The target was a LytTR family DNA-binding domain-containing protein from Agrilactobacillus fermenti, with the sequence: MQIQLELDPDLNDTEIQIIIKAKIYSKTIDELIQYLTAFQRPAEVIAVPGDDQISMIKVKNVIAIEIFKNELDIHTVNGTLKTQERLYRFLAKLPQQNFVQISKSSAINVTHLIRLEAGFSGNMTAILDQEYRQNVSRKYLHDLKQKLGV

The starting design was a helical minibinder of 94 residues: SEEERRRRVRKLEELLEEMDPNSKPVDKELMRELIKAVGKADNEEALKLLRELIERIQDNREIRRSLNIIYTFVELRERRRRRRRRRRRRRRRR

In silico complex, binder last:
Amino acid sequence: MQIQLELDPDLNDTEIQIIIKAKIYSKTIDELIQYLTAFQRPAEVIAVPGDDQISMIKVKNVIAIEIFKNELDIHTVNGTLKTQERLYRFLAKLPQQNFVQISKSSAINVTHLIRLEAGFSGNMTAILDQEYRQNVSRKYLHDLKQKLGV
Amino acid sequence: SEEERRRRVRKLEELLEEMDPNSKPVDKELMRELIKAVGKADNEEALKLLRELIERIQDNREIRRSLNIIYTFVELRERRRRRRRRRRRRRRRR
């Protein structure tokens, strides 16, 4: 694998352009894209395939993601989108620094988190922008604390 | 736990360094007092300071979020401590 650095004065001060040249698409390219996605911050726009259309949404506008009736609900500042993708695959497309899984079936964008409320049984509720609320299961509370630095 | 308390102290120290230079001096002083209270595990003083800071700081989402979350966990630990003290007092009265 060859890596070349080229500074382009036409790019904005914060832009980085990465070009992967290969003859065929391979597992090695998949792994490389995953490492670059984990490094890249922020992923600005993602595609959400629907039944009749593909929606392009800004990652910063995603509030919460949850499994509901065998579909993935993507709650955004502009409403809820539905897709047939599995939660773990959708999360892999997102920047890791802002998203954290909080239950078997849900994840949140911590930049949209307002506060946590304690429940009677030791569970927590995440209070989010746009009046969204998501249950935080005890198993995932450690991961949430680590993400928040508390 | 001691590790969680140290992490909270570090988080609060980061927030203090990131506060707007135009922030009121009293808000920065309250934050310093909070750091001391959390470091000493003085949960009652920490909760008092957290409530005051959350009320005073309205214009920084990240700071407010962090203070609210720390408040929740300190309050939970204080509730557990109070429950244990009530159970011990009831057992002694027998």
């Amino acid at each position: 694998m060859q890596i070349q650095l080229e500074l382009d004065p036409d790019l904005n001060d914060t832009e980085i352009q990465i070009i992967i040249k290969a003859k065929i698409y391979s597992k090695t390219i998949d792994e490389l894209i995953q490492y670059l996605t984990a490094f890249q911050r922020p992923a600005e726009v993602i595609a959400v395939p629907g039944d009749d259309q593909i929606s392009m949404i800004k990652v910063k506008n995603v509030i919460a993601i949850e499994i509901f009736k065998n579909e993935l609900d993507i709650h955004t500042v502009n409403g809820t989108l539905k897709t047939q993708e599995r939660l773990y695959r959708f999360l892999a497309k997102l920047p890791q620094q802002n998203f954290v899984q909080i239950s078997k079936s849900s994840a949140i964008n911590v930049t949209h988190l307002i506060r946590l409320e304690a429940g009677f049984s030791g569970n927590m509720t995440a209070i989010l922008d746009q009046e969204y609320r998501q249950n935080v299961s005890r198993k995932y509370l450690h991961d949430l604390k680590q993400k928040l630095g508390v | 736990s001691e590790e969680e308390r140290r992490r909270r102290v570090r988080k609060l120290e980061e927030l203090l360094e990131e506060m707007d230079p135009n922030s009121k001096p009293v808000d920065k002083e309250l934050m310093r007092e909070l750091i001391k209270a959390v470091g000493k595990a003085d949960n009652e003083e920490a909760l008092k300071l957290l409530r005051e800071l959350i009320e005073r700081i309205q214009d920084n989402r990240e700071i407010r979020r962090s203070l609210n979350i720390i408040y929740t966990f300190v309050e939970l630990r204080e509730r557990r401590r109070r429950r244990r003290r009530r159970r011990r007092r009831r057992r002694r009265r027998r």

The site on the target combined a nonpolar patch, made up of Leu113, Leu116, Met124, Leu141, Leu148 and the terminal Val150, with accessible backbone groups and the charged residues Arg115, Asp129 and Lys145. The binder met this surface with its fourth helix, while its first helix lay against the target's C-terminal end. All structures and changes in binding described here came from computational prediction, and none was measured experimentally. Each candidate was built from, and compared with, the best design so far, called the reference.

The first candidate, carrying R7A, I69W and F73E, was predicted to bind far worse than the starting design. Binder Arg7 had formed a hydrogen bond to the backbone of target Val150, Ile69 had rested on target Leu116, Leu148 and Val150, and Phe73 had covered much of the nonpolar patch. The candidate could not be placed reliably on the target. A lost hydrogen bond, an oversized indole and a carboxylate among nonpolar side chains were all plausible causes.

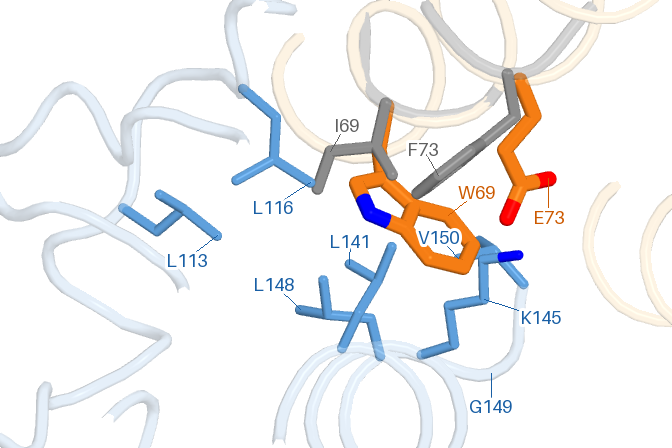
Binder changes I69W and F73E, overlaid on the reference pose near target Leu116, Leu141 and Leu148, with old side chains gray, new ones orange and target residues blue. The close-ups each come from a single predicted structure, whose polar contacts are dashed; the text follows the consensus of the predictions, so the two can differ.

The changes E4D, I70V and E75Q left predicted binding essentially unchanged and were not kept. Binder Asp4 preserved the salt bridge that Glu4 had made with target Lys145, suggesting that either acid could reach it. The smaller Val70 only grazed target Val150, and binder position 75 had no persistent partner before or after.

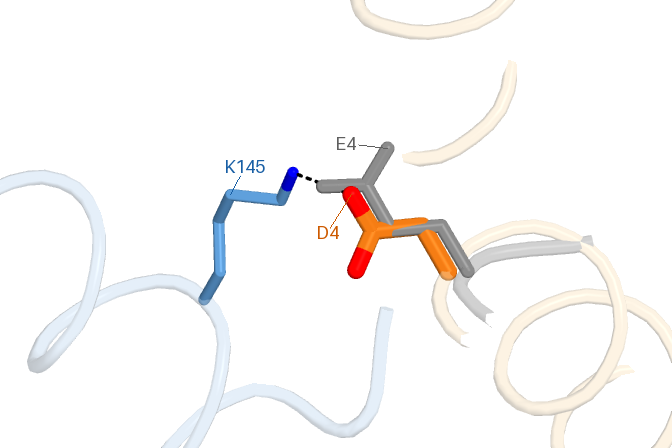
Binder change E4D beside target Lys145.

With E4K, N68I and I70Y, the modelled interface deteriorated sharply. Reversing the charge at binder position 4 removed the salt bridge to target Lys145. Binder Ile68 merely brushed target Ile114 and Arg115, whereas Asn68 had lain against Arg115, although Tyr70 still reached target Val150. Binder Arg61 also lost its hydrogen bond to the backbone of target Thr111. The broken ion pair probably contributed, but its effect was not isolated.

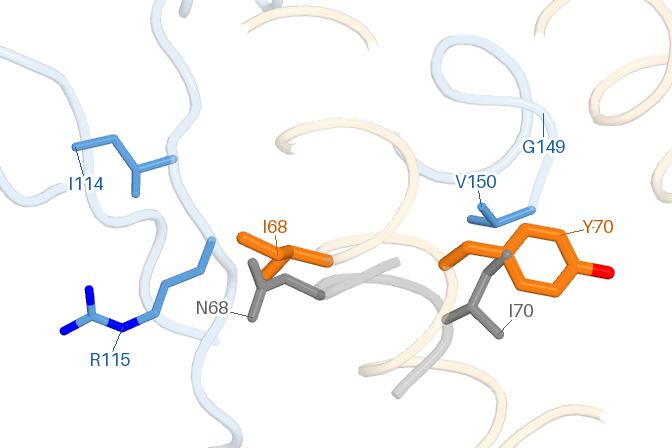
Binder changes N68I and I70Y with target Ile114, Arg115, Gly149 and Val150.

A candidate combining M19L, I54M and L76E greatly underperformed the reference in silico. Binder positions 19 and 54 made no lasting contact with the target in either form. Leu76 had lightly touched target Ala118 and Met124, and Glu76 now pressed against Met124. Placing a charge on this nonpolar surface may have carried a desolvation cost, though the other two changes could have disturbed the binder's own fold.

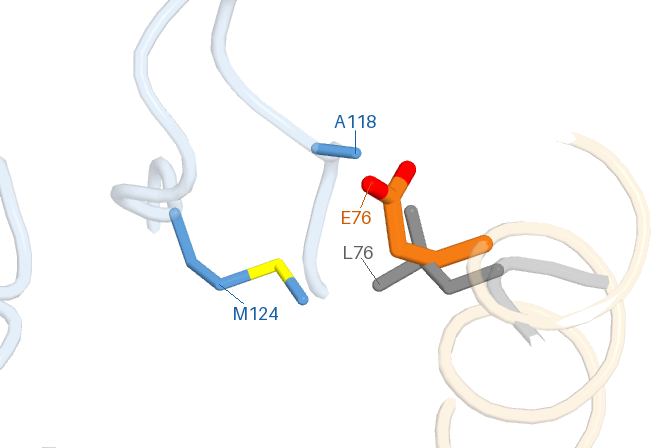
Binder change L76E next to target Ala118 and Met124.

The pair R65Y and T72M was computed to be strongly unfavorable. In the reference, binder Arg65 lay against target Leu113, while Thr72 both contacted target Leu116 and formed a hydrogen bond to its backbone. No dependable pose emerged for the candidate. Methionine is longer than threonine and lacks its hydroxyl, and a rigid tyrosine ring may have fitted poorly where a flexible arginine had been.

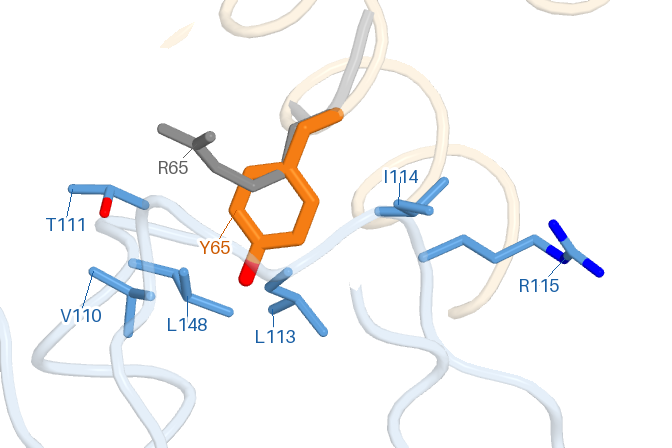
Binder change R65Y, overlaid on the reference pose near target Val110, Thr111 and Leu113.

Together, R8Y, G39E and L76V were predicted to boost binding, and this candidate became the reference. Arg8, in the binder's first helix, had touched target Val150 while holding its positive charge close to target Lys145. Tyr8 kept the Val150 contact without the charge. Relief of that repulsion was a reasonable explanation, although binder Arg7 now approached Lys145. Binder Glu39 had no stable target contact and Val76 made the same glancing contacts as leucine, but neither could be excluded as a contributor.

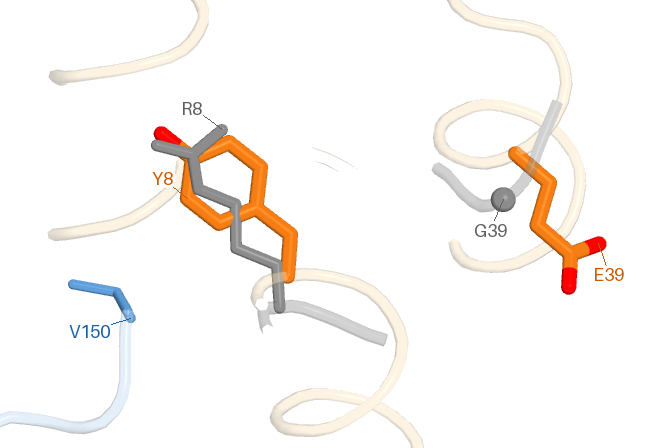
Binder changes R8Y and G39E, shown with target Val150.

Introducing R7W and F73Y gave a candidate predicted to bind much worse, with no well-defined placement on the target. Binder Arg7 had been hydrogen bonded to the backbone of target Val150, and Phe73 had sat among target Leu116, Met124, Leu141 and Lys145. Tryptophan may have been unable to reproduce that bond, or the added hydroxyl of tyrosine may have found neither room nor a polar partner.

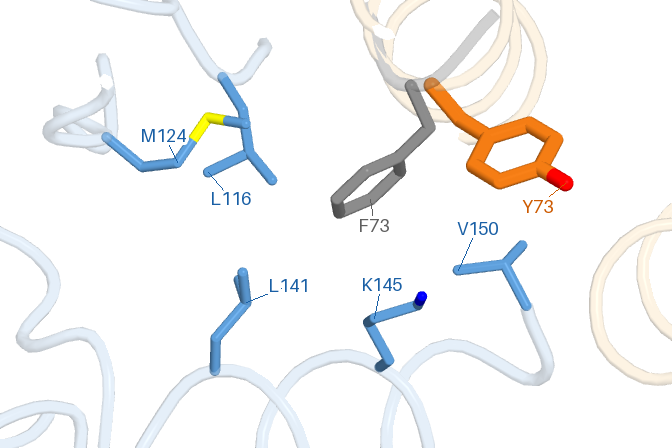
Binder change F73Y, overlaid on the reference pose among target Leu116, Met124, Leu141 and Lys145.

The candidate with Y8F and V76R underperformed in silico. Binder Phe8 contacted target Val150 just as tyrosine had. Arg76 reached further onto target Met124 than valine did, but it also brought a positive charge near target Lys145. That repulsion seemed the likelier cause, although removal of the tyrosine hydroxyl was not tested alone.

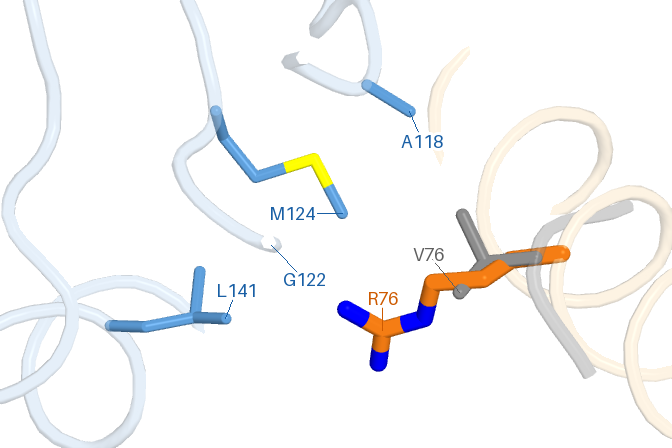
Binder change V76R with target Ala118, Gly122, Met124 and Leu141.

The set N68Q, E75Q and R80E was predicted to diminish binding. Binder Gln68 stayed against target Arg115, and position 75 again had no regular partner. Replacing Arg80 even removed a positive charge from the vicinity of target Arg138. The contacts therefore did not explain the decline.

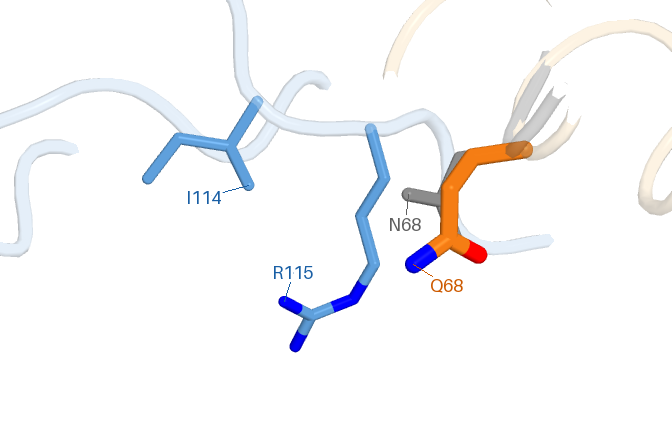
Binder change N68Q beside target Ile114 and Arg115.

When I70E, T72V and V76I were made in the fourth helix, the modelled interface deteriorated severely, and the binder's position became uncertain. Binder Thr72 had contacted target Leu116 and Met124 and bonded to the Leu116 backbone. Valine has nearly the shape of threonine but no hydroxyl, so loss of this bond was a likely factor. Binder positions 70 and 76 had been only marginally engaged, yet the new charge at one and added bulk at the other might also have mattered.

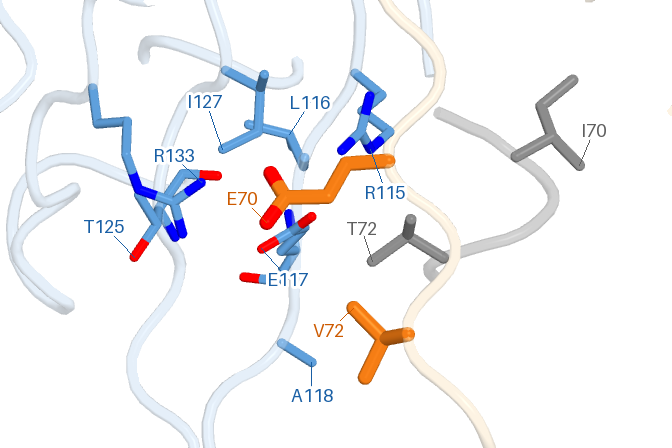
Binder changes T72V and I70E, overlaid on the reference pose with target Arg115, Leu116, Glu117 and Ala118.

The changes N68D and I69T were computed to be highly unfavorable and yielded no trustworthy pose. Binder Ile69 had nestled among target Arg115, Leu116, Leu148 and Val150, where a polar threonine was probably a poor substitute. Binder Asp68 might have been expected to pair with target Arg115, which Asn68 had touched, but any such attraction did not rescue the candidate.

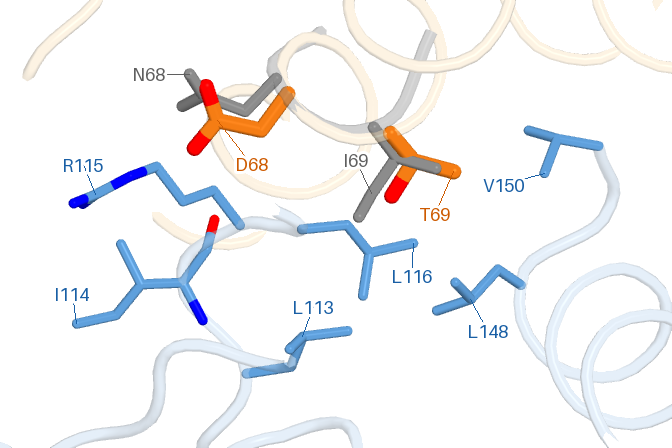
Binder changes I69T and N68D, overlaid on the reference pose near target Arg115, Leu116, Leu148 and Val150.

A candidate bearing R7E, R65I and R79K underperformed by a wide margin in silico, and its contacts could not be assigned with confidence. In the reference, binder Arg7 and Arg65 formed hydrogen bonds to the target backbone at Val150 and Val110, respectively, whereas Arg79 only skimmed target Ala118 and Gly119. Neither a glutamate nor an isoleucine side chain can donate such bonds, which made those two changes more suspect than the conservative lysine.

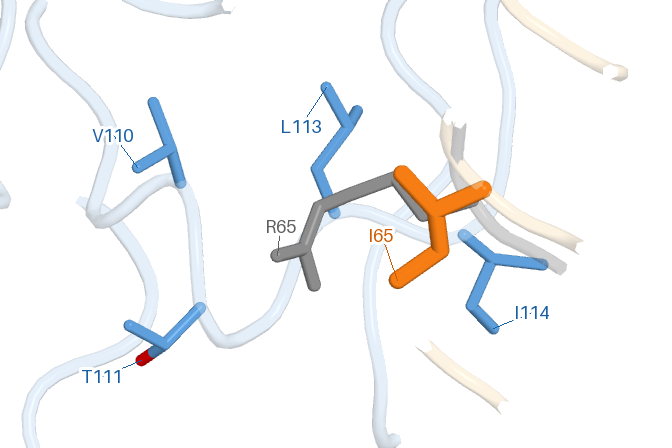
Binder change R65I with target Val110, Thr111, Leu113 and Ile114.

With K24P and F73L, the modelled interface improved, and both changes were carried forward. Binder Phe73 had contacted target Leu116, Met124, Leu141 and Lys145, whereas the smaller Leu73 settled against Lys145 and Val150. Elsewhere, binder Lys11 gained contact with target Val150, and Ile69 with target Leu113. Leucine may have let the helices seat differently while keeping the position nonpolar. Pro24, in a binder loop with no sustained target contact, may instead have helped by stiffening that loop.

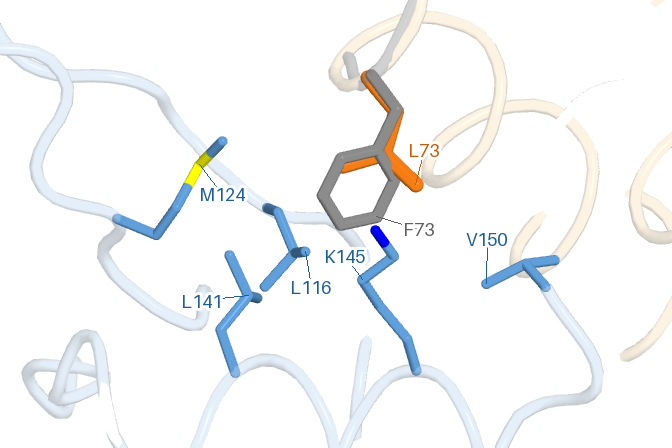
Binder change F73L among target Leu116, Met124, Leu141, Lys145 and Val150.

The combination of E4Y, I70V and T72M was predicted to diminish binding greatly, leaving no reliable model of the complex. It removed both the binder's acidic partner for target Lys145 and the threonine that bonded to the backbone of target Leu116. Because I70V had appeared earlier in a neutral candidate, these two polar losses were the more probable causes.

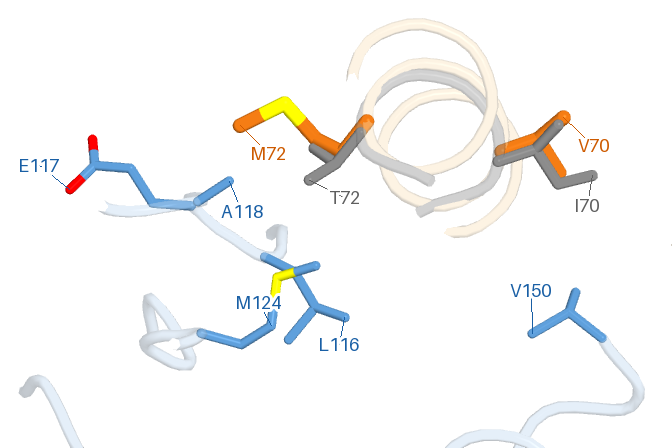
Binder changes T72M and I70V, overlaid on the reference pose near target Leu116, Met124 and Val150.

The candidate with E4D, I69V and R77E outperformed the reference in silico and replaced it. Binder Asp4 retained the salt bridge to target Lys145. Val69 gave up isoleucine's contacts with target Leu113 and Arg115 but stayed on Leu116 and Leu148, and unlike the similarly sized threonine tried earlier, it was nonpolar. Binder position 77 had no consistent contact, though reversing its charge may have suited an arginine-rich helix facing basic target residues. The contacts alone did not account for the gain.

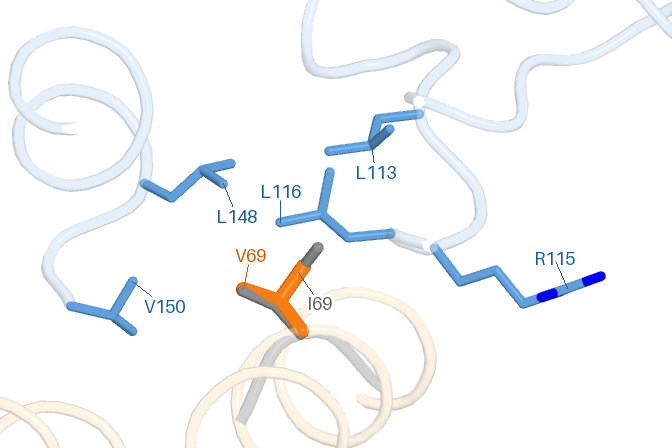
Binder change I69V with target Leu113, Arg115, Leu116 and Leu148.

That candidate was the best overall. It carried E4D, R8Y, K24P, G39E, I69V, F73L, L76V and R77E, had a confidently modelled interface, and was predicted to bind far better than the starting design.

Its sequence was: SEEDRRRYVRKLEELLEEMDPNSPPVDKELMRELIKAVEKADNEEALKLLRELIERIQDNREIRRSLNVIYTLVEVEERRRRRRRRRRRRRRRR

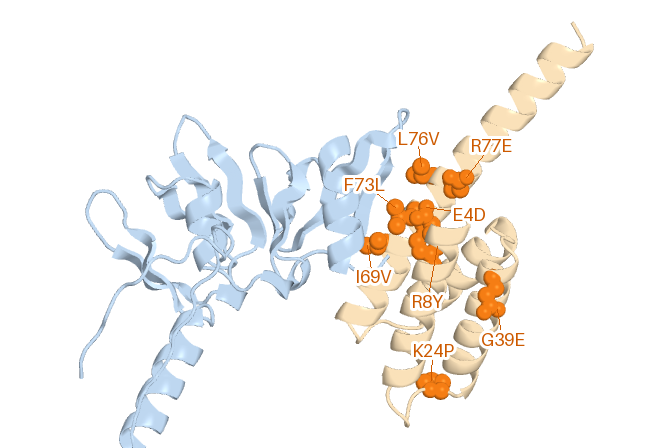
The whole final complex, with the target pale blue, the binder pale orange and side chains that differ from the start as orange spheres.

Because changes always came in groups, the preferences at single positions remained inferences. On the binder's fourth helix, the predictions favored compact aliphatic side chains, with Val69 on target Leu116 and Leu148, Leu73 on target Lys145 and Val150, and Ile70 also on Val150. Around these, they favored retaining hydrogen bonds to the target backbone, from binder Thr72 to Leu116, Arg65 to Val110 and Arg61 to Thr111. Arg61, which was never varied, also paired with target Asp129, and binder Asn68 lay against target Arg115. On the first helix, they favored an acid at position 4 for target Lys145, with Arg7, an uncharged Tyr8 and Lys11 gathered around target Val150. The features to avoid, judging from the candidates predicted to bind worse, were polar or very bulky replacements at binder positions 69 and 73, a charge of either sign at 76, and the loss of Arg7, Arg65, Asn68, Thr72 or the acid at position 4.